Designing a minibinder against an Imm1 family immunity protein

A tryptophan sits beside a proline on a loop of our target, offering a broad aromatic face to anything that docks there. The target is an Imm1 family immunity protein from Polymorphospora, possibly just one domain of it, and the binder is a 69-residue miniprotein.

Target sequence: MKFAVQWGRNAAVPVATVEELDTVLDHITDERRPQMVNLFNPDHGDPWDEQRILQIGLGNPDRSFAYLDPDQVWAVDPTLEPASEPIWFNYGGTPTEYSTARTRIHPATARQAARDFLTTDGQRPGHIDWQPMTGQV

Starting binder: MREKAIKIAEDYVAGLEPGIDLLVLAPLEDFKILIVQKGNTVRIRIQFLDENLKTTETLEDEFELPDAN

Computed backbone of the complex, before any changes:
């Protein structure tokens, strides 16, 4: 009830528990295309009230990202070197390339970030290094 | 840059279906786009960013999608 998952051009799907969240994220991963996924509060009033939104990549087997708005930070695993080439994630049917600097976590880390975001009621996930980044490197 | 951001937002809006709730967030290099749809009402914000991720300009719009009927 307090959060919803949005991907592609689908209506947002409410999730209240980690089990519901994981079920939706598994479904998205099974679509066999890397996708951007937003986790947000659908009952938040005005988007201009700076609701915190978590965006993650799902579906790439090796690499992913996690981004927090309005914090403007990206998750980094310091033990994971930047990829040799940008990685793409589909957004509403359109492939979008993400820079090698922004895709420096494993998919499991992105999934855990989503769980932590939900269970902390929208706080920045802990035990992850978050860095401000200006985009493509 | 401004024209590119507007084009991207317009392309996304052209594909929206009325009567659903949806959020689009595109954190691109020089700007970020936020689109919030609640039913038929769509609100758009494009924030342009400098090298320090500070907002230098904001464009906002709000409109109604036509009913599917």
């Amino acid at each position: 009830m307090k959060f919803a998952v949005q991907w592609g051009r689908n209506a947002a799907v409410p999730v209240a528990t980690v089990e519901e969240l994981d079920t939706v994220l598994d479904h998205i991963t099974d679509e066999r295309r890397p996708q951007m996924v937003n986790l947000f509060n659908p009952d938040h009033g005005d988007p201009w009230d700076e609701q915190r939104i978590l965006q993650i990549g799902l579906g790439n087997p090796d690499r992913s990202f996690a981004y927090l708005d309005p914090d403007q930070v990206w998750a980094v695993d310091p033990t994971l070197e930047p990829a040799s080439e940008p990685i793409w994630f589909n957004y509403g049917g359109t492939p979008t390339e993400y820079s090698t600097a922004r895709t420096r976590i494993h998919p499991a880390t992105a999934r855990q970030a989503a769980r932590d975001f939900l269970t902390t009621d929208g706080q920045r996930p802990g035990h992850i290094d978050w860095q401000p980044m200006t985009g493509q490197v | 840059m401004r024209e590119k951001a507007i084009k991207i937002a317009e392309d996304y809006v052209a594909g929206l279906e009325p009567g659903i709730d949806l959020l689009v967030l595109a954190p691109l290099e020089d700007f970020k786009i936020l689109i919030v749809q609640k039913g038929n009402t769509v609100r758009i914000r494009i924030q342009f960013l400098d090298e320090n991720l500070k907002t230098t300009e904001t464009l906002e719009d709000e409109f109604e999608l036509p009913d599917a009927n």

That tryptophan is target W48. The binder's first strand runs past target A12, N38, Q55 and Y67, its helix lies by target R9 and Y91, and its second and third strands face the tryptophan's loop. Every structure and every verdict on binding here comes from computation, with nothing measured.

Each mutant is built on the current lead, meaning the best design so far. Substitutions are always in the binder, and target residues are labelled as such.

We begin with V24T/Q47E. V24, on the first strand, rests against target Y91, while Q47, on the third, has no lasting contact. As long as this pair is included, the binder is predicted to outbind the starting design, and it becomes the current lead. T24 still meets target Y91 and adds a hydrogen bond to target N38, and the helix gains contacts with target Q6, R9 and Y91. Threonine is a valine-sized side chain with a hydroxyl, which plausibly suits this partly polar spot, though a contribution from E47 cannot be excluded.

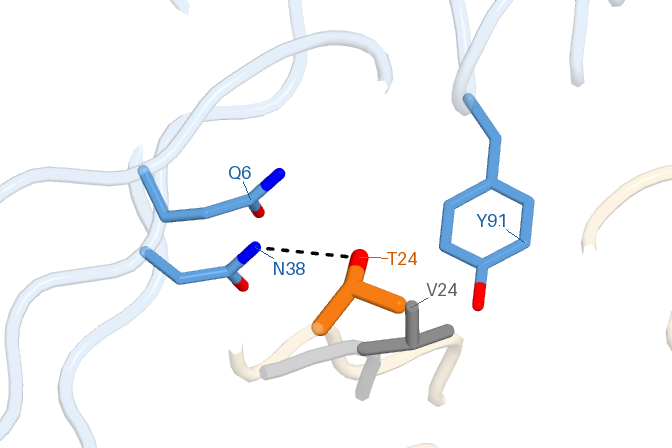
V24T beside target Q6, N38 and Y91, with the old side chain in gray, the new one in orange and target residues in blue. Throughout, dashed lines are the polar contacts of just the one model drawn; the text counts only contacts that most of the models share.

L28Q/E29P changes the end of the first strand and the loop beyond. L28 lies against target Y98 and hydrogen bonds through its backbone to target R102, and E29 hydrogen bonds to target Q136. According to the prediction, the pair makes the binder about as good at holding the target as before, so the lead stays. Both new residues only graze the target, and binder P27 loses its backbone bond to target R102. These contacts seem dispensable.

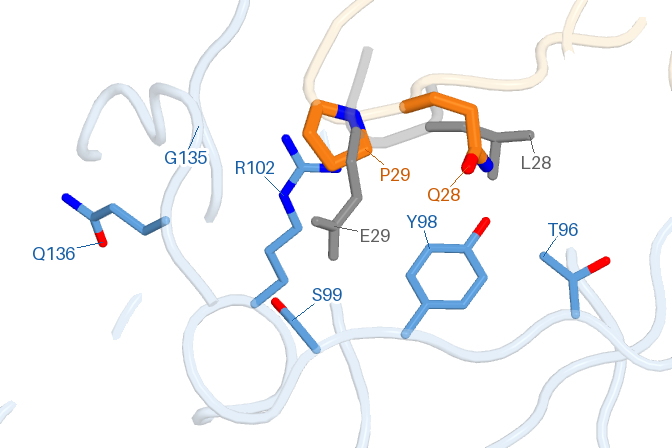
L28Q/E29P near target Y98, R102 and Q136.

In I35V/L49H, I35 on the second strand only brushes target Y91, and L49 on the third brushes target Q72. This variant is modelled as engaging the target less strongly than the current lead. H49 makes no stable contact, and binder L53 loses its hold on target Q72. Disturbing that neighbor may matter, but such light contacts explain little.

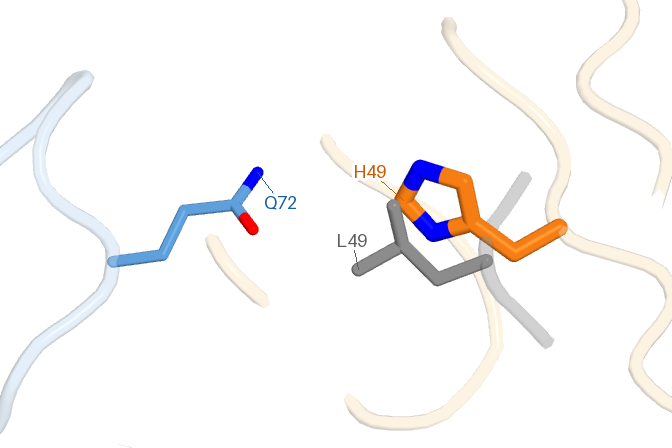
L49H near target Q72.

A26V/L28Q/E29P/E62I revisits the earlier pair and adds changes at A26, which sits against target Y91, and E62, which makes no steady contact from the fourth strand. Computed scoring places it above the current lead, and all four substitutions are carried forward. P29 now nestles against target R102 and Q136, and binder P27 gains target Q55, while V26 only skims the surface and I62 stays clear. Since L28Q/E29P alone was neutral, the gain seems to need A26V, E62I or both. Branched side chains favor strands and might steady the sheet.

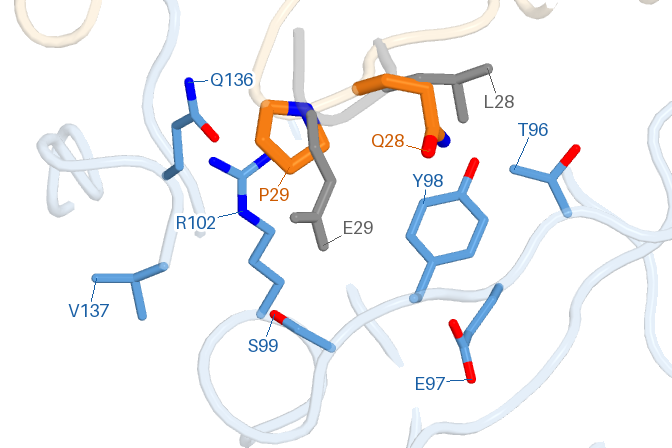
L28Q/E29P in the four-substitution mutant, near target Y98, R102 and Q136.

Next is D21S/L23I/K32E/E51K. D21 and E51 pair their backbones with target A12 and G135, L23 covers target F40 and I53, and K32, on the second strand, forms a salt bridge with target D69. With these substitutions, the binder is expected to fall far short of the current lead. Positions 21, 23 and 51 keep their contacts, but E32, despite a hydrogen bond to target Y67, puts a negative charge next to target D69. Repulsion in place of attraction is the likeliest culprit.

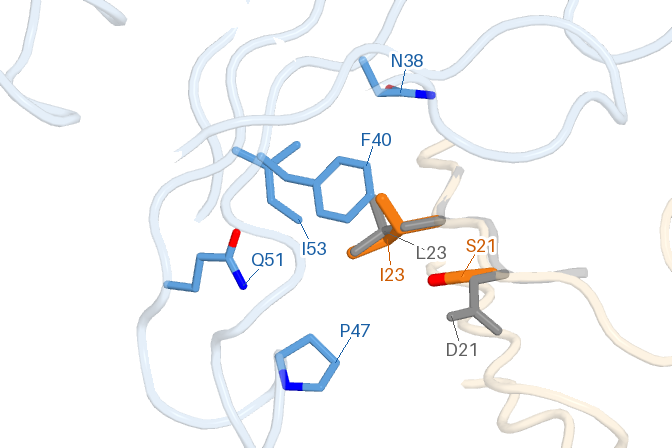
L23I and D21S, with target N38, F40 and I53.

Y12K/L25E/K32E/K38Y reaches across the site. Y12, on the helix, hydrogen bonds to target Q6, G8 and R9 and leans on target Y91. L25 lies over target Y67 and D69, K32 has its salt bridge, and K38 grazes target G45. The prediction has this set making the binder far worse at holding the target, with no reliable docking position. Acids at both 25 and 32 would crowd target D69, and a lysine at 12 would approach target R9, so charge repulsion is a reasonable guess.

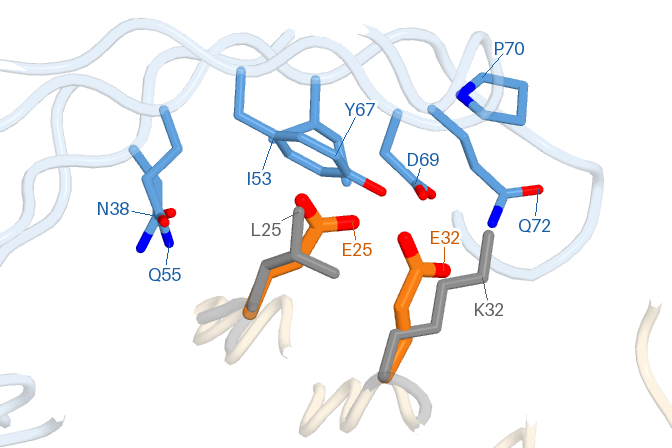
L25E and K32E laid onto the earlier design's pose, near target Q55, Y67 and D69.

P27F/K32W puts aromatic rings in place of P27, which tucks against target Q55, Y67 and W74, and the salt-bridging K32. In the model, this variant engages the target far less strongly than the current lead, and no trustworthy pose emerges. The rings may be too bulky here, and tryptophan cannot supply the charge that complements target D69.

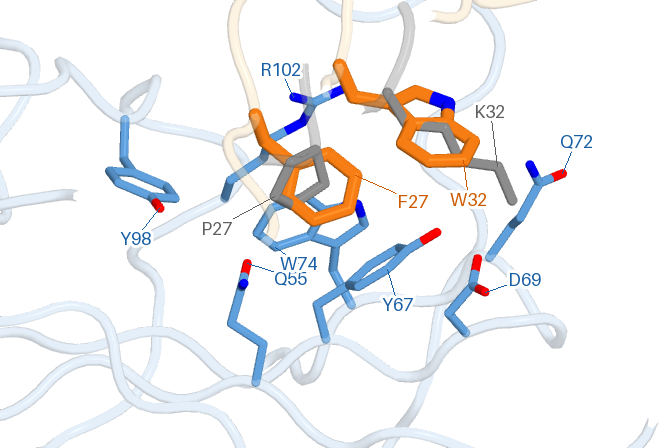
P27F/K32W, with target Y67, D69 and W74.

In I20L/L22K/Q28E/D30P, I20 touches target A11 and L22 lies against target Q6 and R9. Q28 just reaches target R102, and D30 has no regular partner. Predicted scoring puts the mutant far below the current lead. L20 keeps its contact and E28 even forms a salt bridge with target R102, but K22 shifts to target N10 and the helix loses contacts with target Q6, R9 and Y91. A positive charge probably sits poorly beside that arginine.

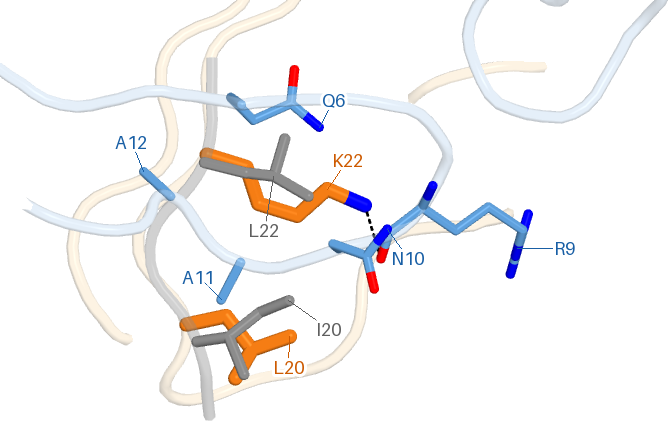
L22K and I20L, near target Q6, R9, N10 and A11.

P27Y/R45F alters the proline against target Q55, Y67 and W74, along with R45, which rests on target W48 from the third strand. As long as both are present, the binder is predicted to underperform the current lead by a wide margin. F45 still meets the tryptophan. Y27 reaches target Y67 and W74 but not Q55, and binder L23 loses its backbone bond to target N38. A large ring at 27 may lever the strand out of place, although F45 could share the blame.

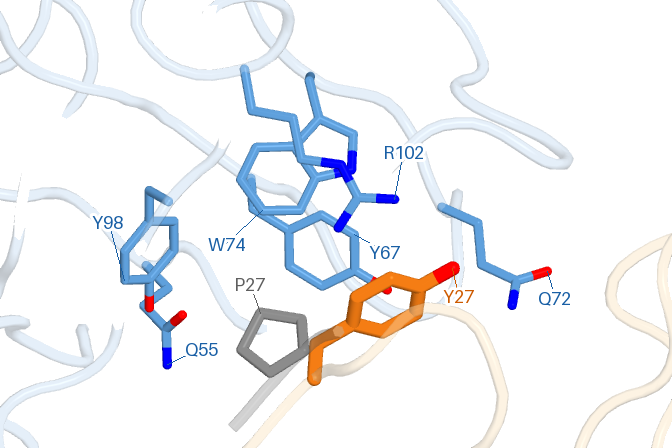
P27Y, with target Q55, Y67 and W74.

T24A/Q28L/P29E/I44V restores the original residues at 28 and 29 and trims two others. T24 bonds to target N38, P29 lies against target R102 and Q136, and Q28 and I44 touch the target only lightly. According to the prediction, the binder becomes worse at holding on. L28 regains target Y98, but A24 and E29 make only glancing contact. Alanine offers neither a hydrogen bond nor much surface, which may be part of the cost.

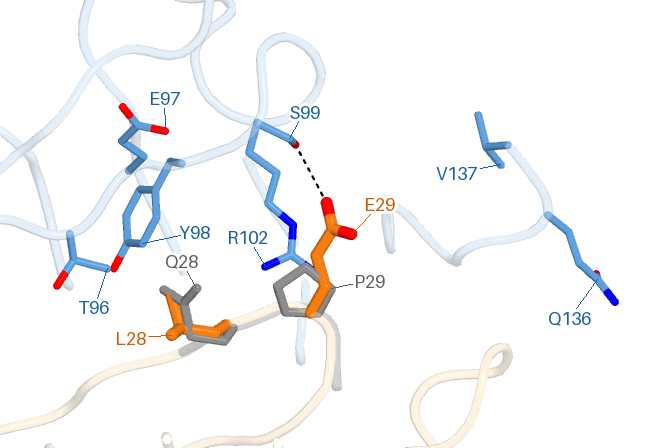
Q28L and P29E, near target Y98, S99, R102 and Q136.

T24F/I44V again changes the threonine bonded to target N38 and the isoleucine that brushes target W48. This variant is computed to engage the target about as strongly as the current lead, which stays in place. F24 gives up the hydrogen bond and settles against target Y91, while V44 has no steady contact. Position 24 can apparently trade a polar contact for ring packing, and I44V looks an unlikely cause of the previous drop.

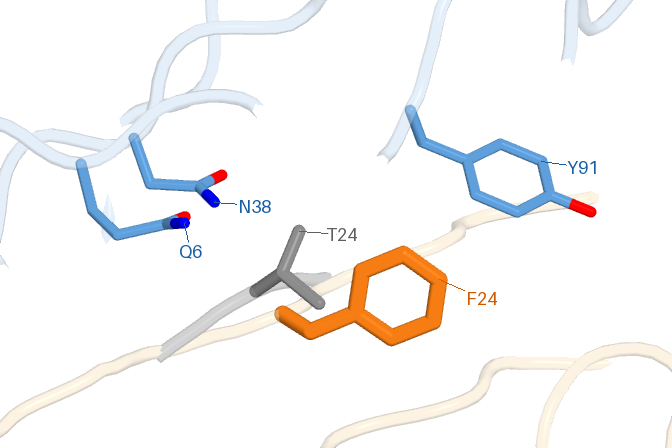
T24F, with target Q6, N38 and Y91.

In G15N/L22I/V26Y/D30K, G15 on the helix skims target R9, L22 lies against target Q6 and R9, V26 grazes target Y91 and T96, and D30 is free. Computed scoring places it below the current lead. N15 and Y26 make fuller contact with target R9 and Y91 respectively, and I22 keeps the leucine's partners. However, binder I8, Y12 and P27 each lose a contact, so the added bulk may be displacing established interactions.

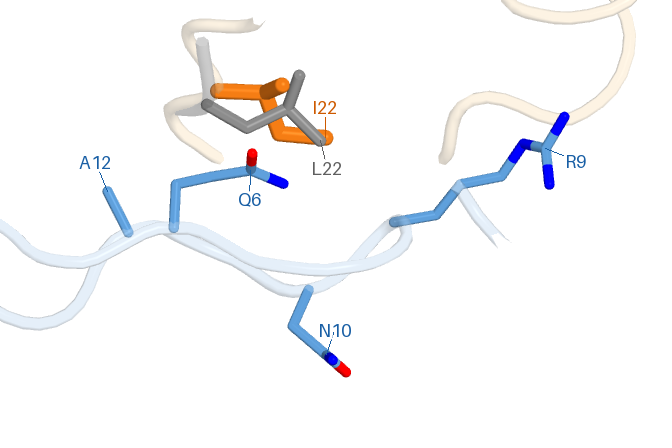
L22I, near target Q6 and R9.

Y12F/L25F changes the tyrosine bonded to target Q6, G8 and R9 and the leucine over target Y67 and D69. With this pair, the binder is expected to trail the current lead. F25 retains the leucine's contacts. F12 still fits against target R9 and Y91, but without a hydroxyl it loses the hydrogen bonds to target Q6 and G8. That is the most visible explanation, though the larger ring at 25 may also count.

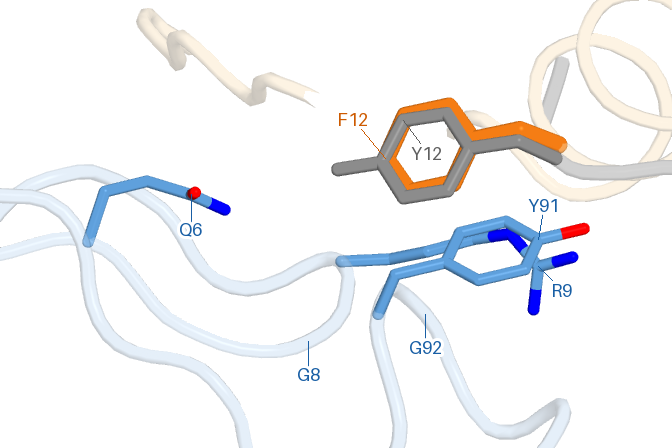
Y12F, with target Q6, G8, R9 and Y91.

D21E/L23R/R45H/L53I involves D21, paired with target A12, and L23, which covers target F40 and I53 and bonds through its backbone to target N38. R45 rests on target W48, and L53, in a loop, on target Q72, P132 and T134. The prediction says the set makes the binder far worse at holding the target. R23 reaches the backbone of target P47 and D49 but loses the bond to N38. H45 lets go of the tryptophan, and I53 keeps only target Q72 of the old partners. A charge on the greasy patch under position 23 is one likely cost among several.

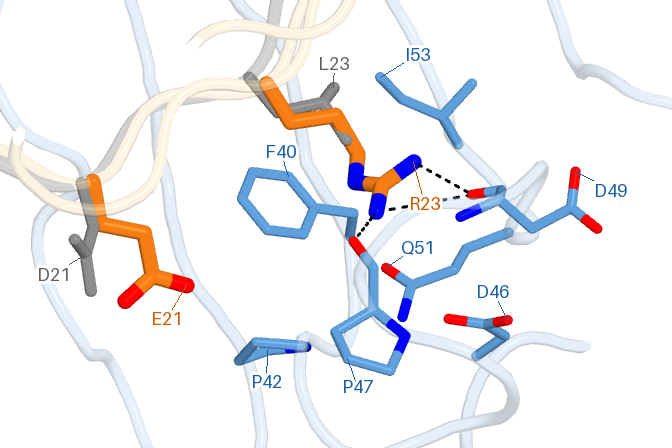
L23R and D21E, near target F40, P47, D49 and I53.

In L25M/D30Y/V36L/E51D, L25 lies over target Y67 and D69, D30 is free, V36 on the second strand touches target P47, and E51 pairs with the backbone of target G135. The variant is modelled as engaging the target less strongly than the current lead. M25, Y30 and L36 add contact with target Q55, G135 and W48 respectively. But D51 loses the backbone pairing and binder P27 slips off target Q55 and W74, which may outweigh those additions.

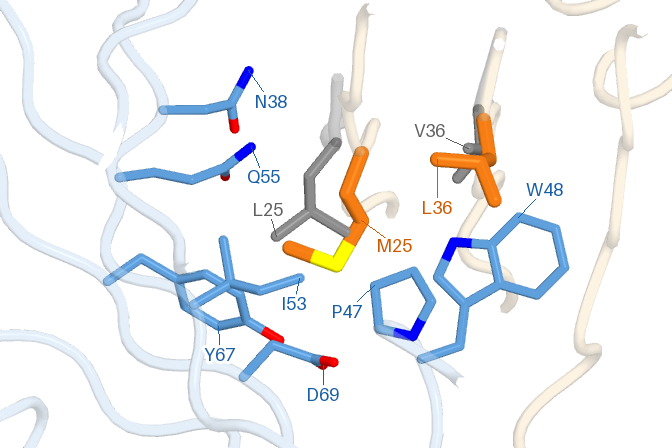
L25M and V36L, with target P47, W48, Q55, Y67 and D69.

Y12F/L22I/L25I/Q28D changes Y12 and L22 around target Q6 and R9, L25 over target Y67 and D69, and the lightly engaged Q28. Predicted scoring ranks it below the current lead. F12 again lacks the hydroxyl's bonds, I25 swaps target Y67 for I53, I22 keeps its partners, and D28 only grazes target M133. The repeat supports a role for the hydroxyl, but both Y12F mutants also alter L25, so the two cannot be separated.

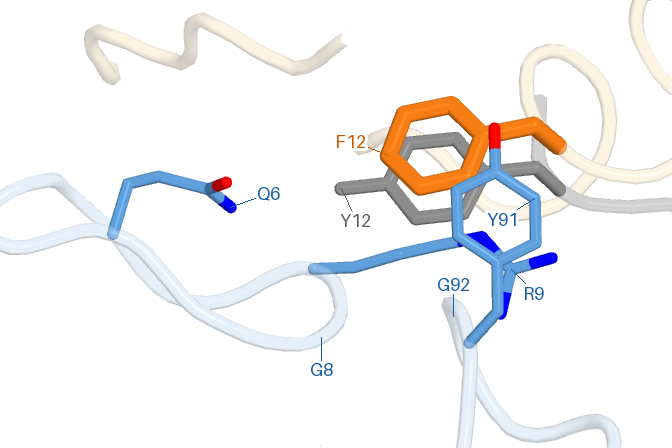
Y12F in this mutant, with target Q6, G8, R9 and Y91.

In I8M/D21T/E51R/L53A, I8 on the helix leans on target Y91, D21 and E51 pair with target A12 and G135, and L53 sits against target Q72, P132 and T134. As long as these are included, the binder is predicted to lag far behind the current lead. T21 keeps its pairing and adds target F40, but M8 loses its contact, R51 and A53 scarcely reach the target, and the helix sheds hydrogen bonds. The interface appears to loosen in two places at once.

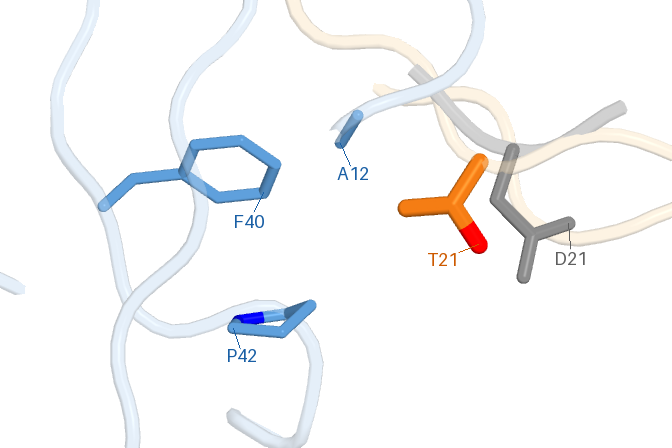
D21T, near target A12, F40 and P42.

Y12S/L16Q/P27Q/P29W replaces Y12 and L16, both against target R9, along with P27 by target W74 and P29 by target R102. According to the prediction, this leaves the binder far worse at holding the target, and the model cannot place it with confidence. Removing a ring, a leucine and two rigid prolines probably costs both packing and shape, but no single cause stands out.

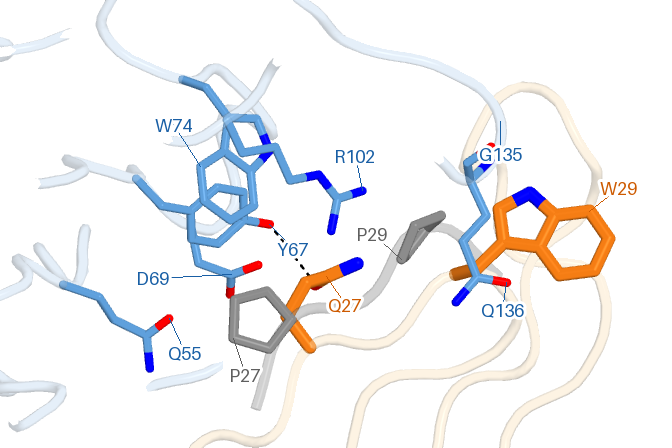
P27Q and P29W, with target Y67, W74, R102 and Q136.

Y12W/L22K changes two residues that both touch target Q6 and R9. The variant is computed to engage the target far less strongly than the current lead. W12 lies against target Y91 and G92 without the tyrosine's hydrogen bonds, and K22 keeps only target Q6. Binder D11 and L16 lose target R9 as well. Both L22K mutants fare badly, consistent with repulsion from that arginine, although the larger ring may contribute here.

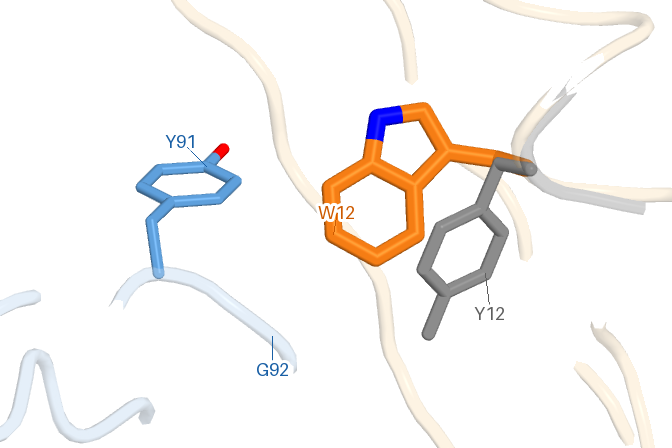
Y12W beside target Y91 and G92, with the old binder laid onto the new pose.

The best design overall is the fourth mutant, which carries V24T/A26V/L28Q/E29P/Q47E/E62I relative to the start. Its predicted binding is far better than the starting design's, and its modelled interface is confident.

Final binder: MREKAIKIAEDYVAGLEPGIDLLTLVPQPDFKILIVQKGNTVRIRIEFLDENLKTTETLEDIFELPDAN

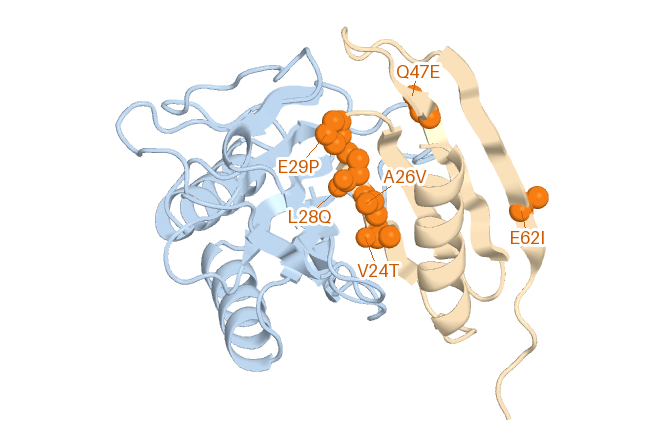
The whole final complex, with the target in pale blue, the binder in pale orange and side chains that differ from the start as orange spheres.

So what does this target want? Since most substitutions came in groups, the advice for individual positions is inference. The predictions favor a first strand whose backbone bonds to target A12, N38 and Q55, with leucines at 22, 23 and 25 and a compact proline at 27 against target Y67 and W74. Position 24 works as a threonine bonding to target N38 or as a phenylalanine against target Y91. Valine at 26 and isoleucine at 62 are worth keeping together with Q28 and P29.

Around that strand, the predictions favor tyrosine at 12 for both its ring and its hydroxyl, I8 against target Y91, L16 against target R9, and a positive K32 opposite target D69. Binder L34, V36, R43 and R45 cover target P47 and W48, while E51 and L53 hold the target's C-terminal loop. They disfavor acids near target D69, positive charges near target R9 or on the patch formed by target F40 and I53, large side chains at 27, and extra contacts that come at the expense of established ones.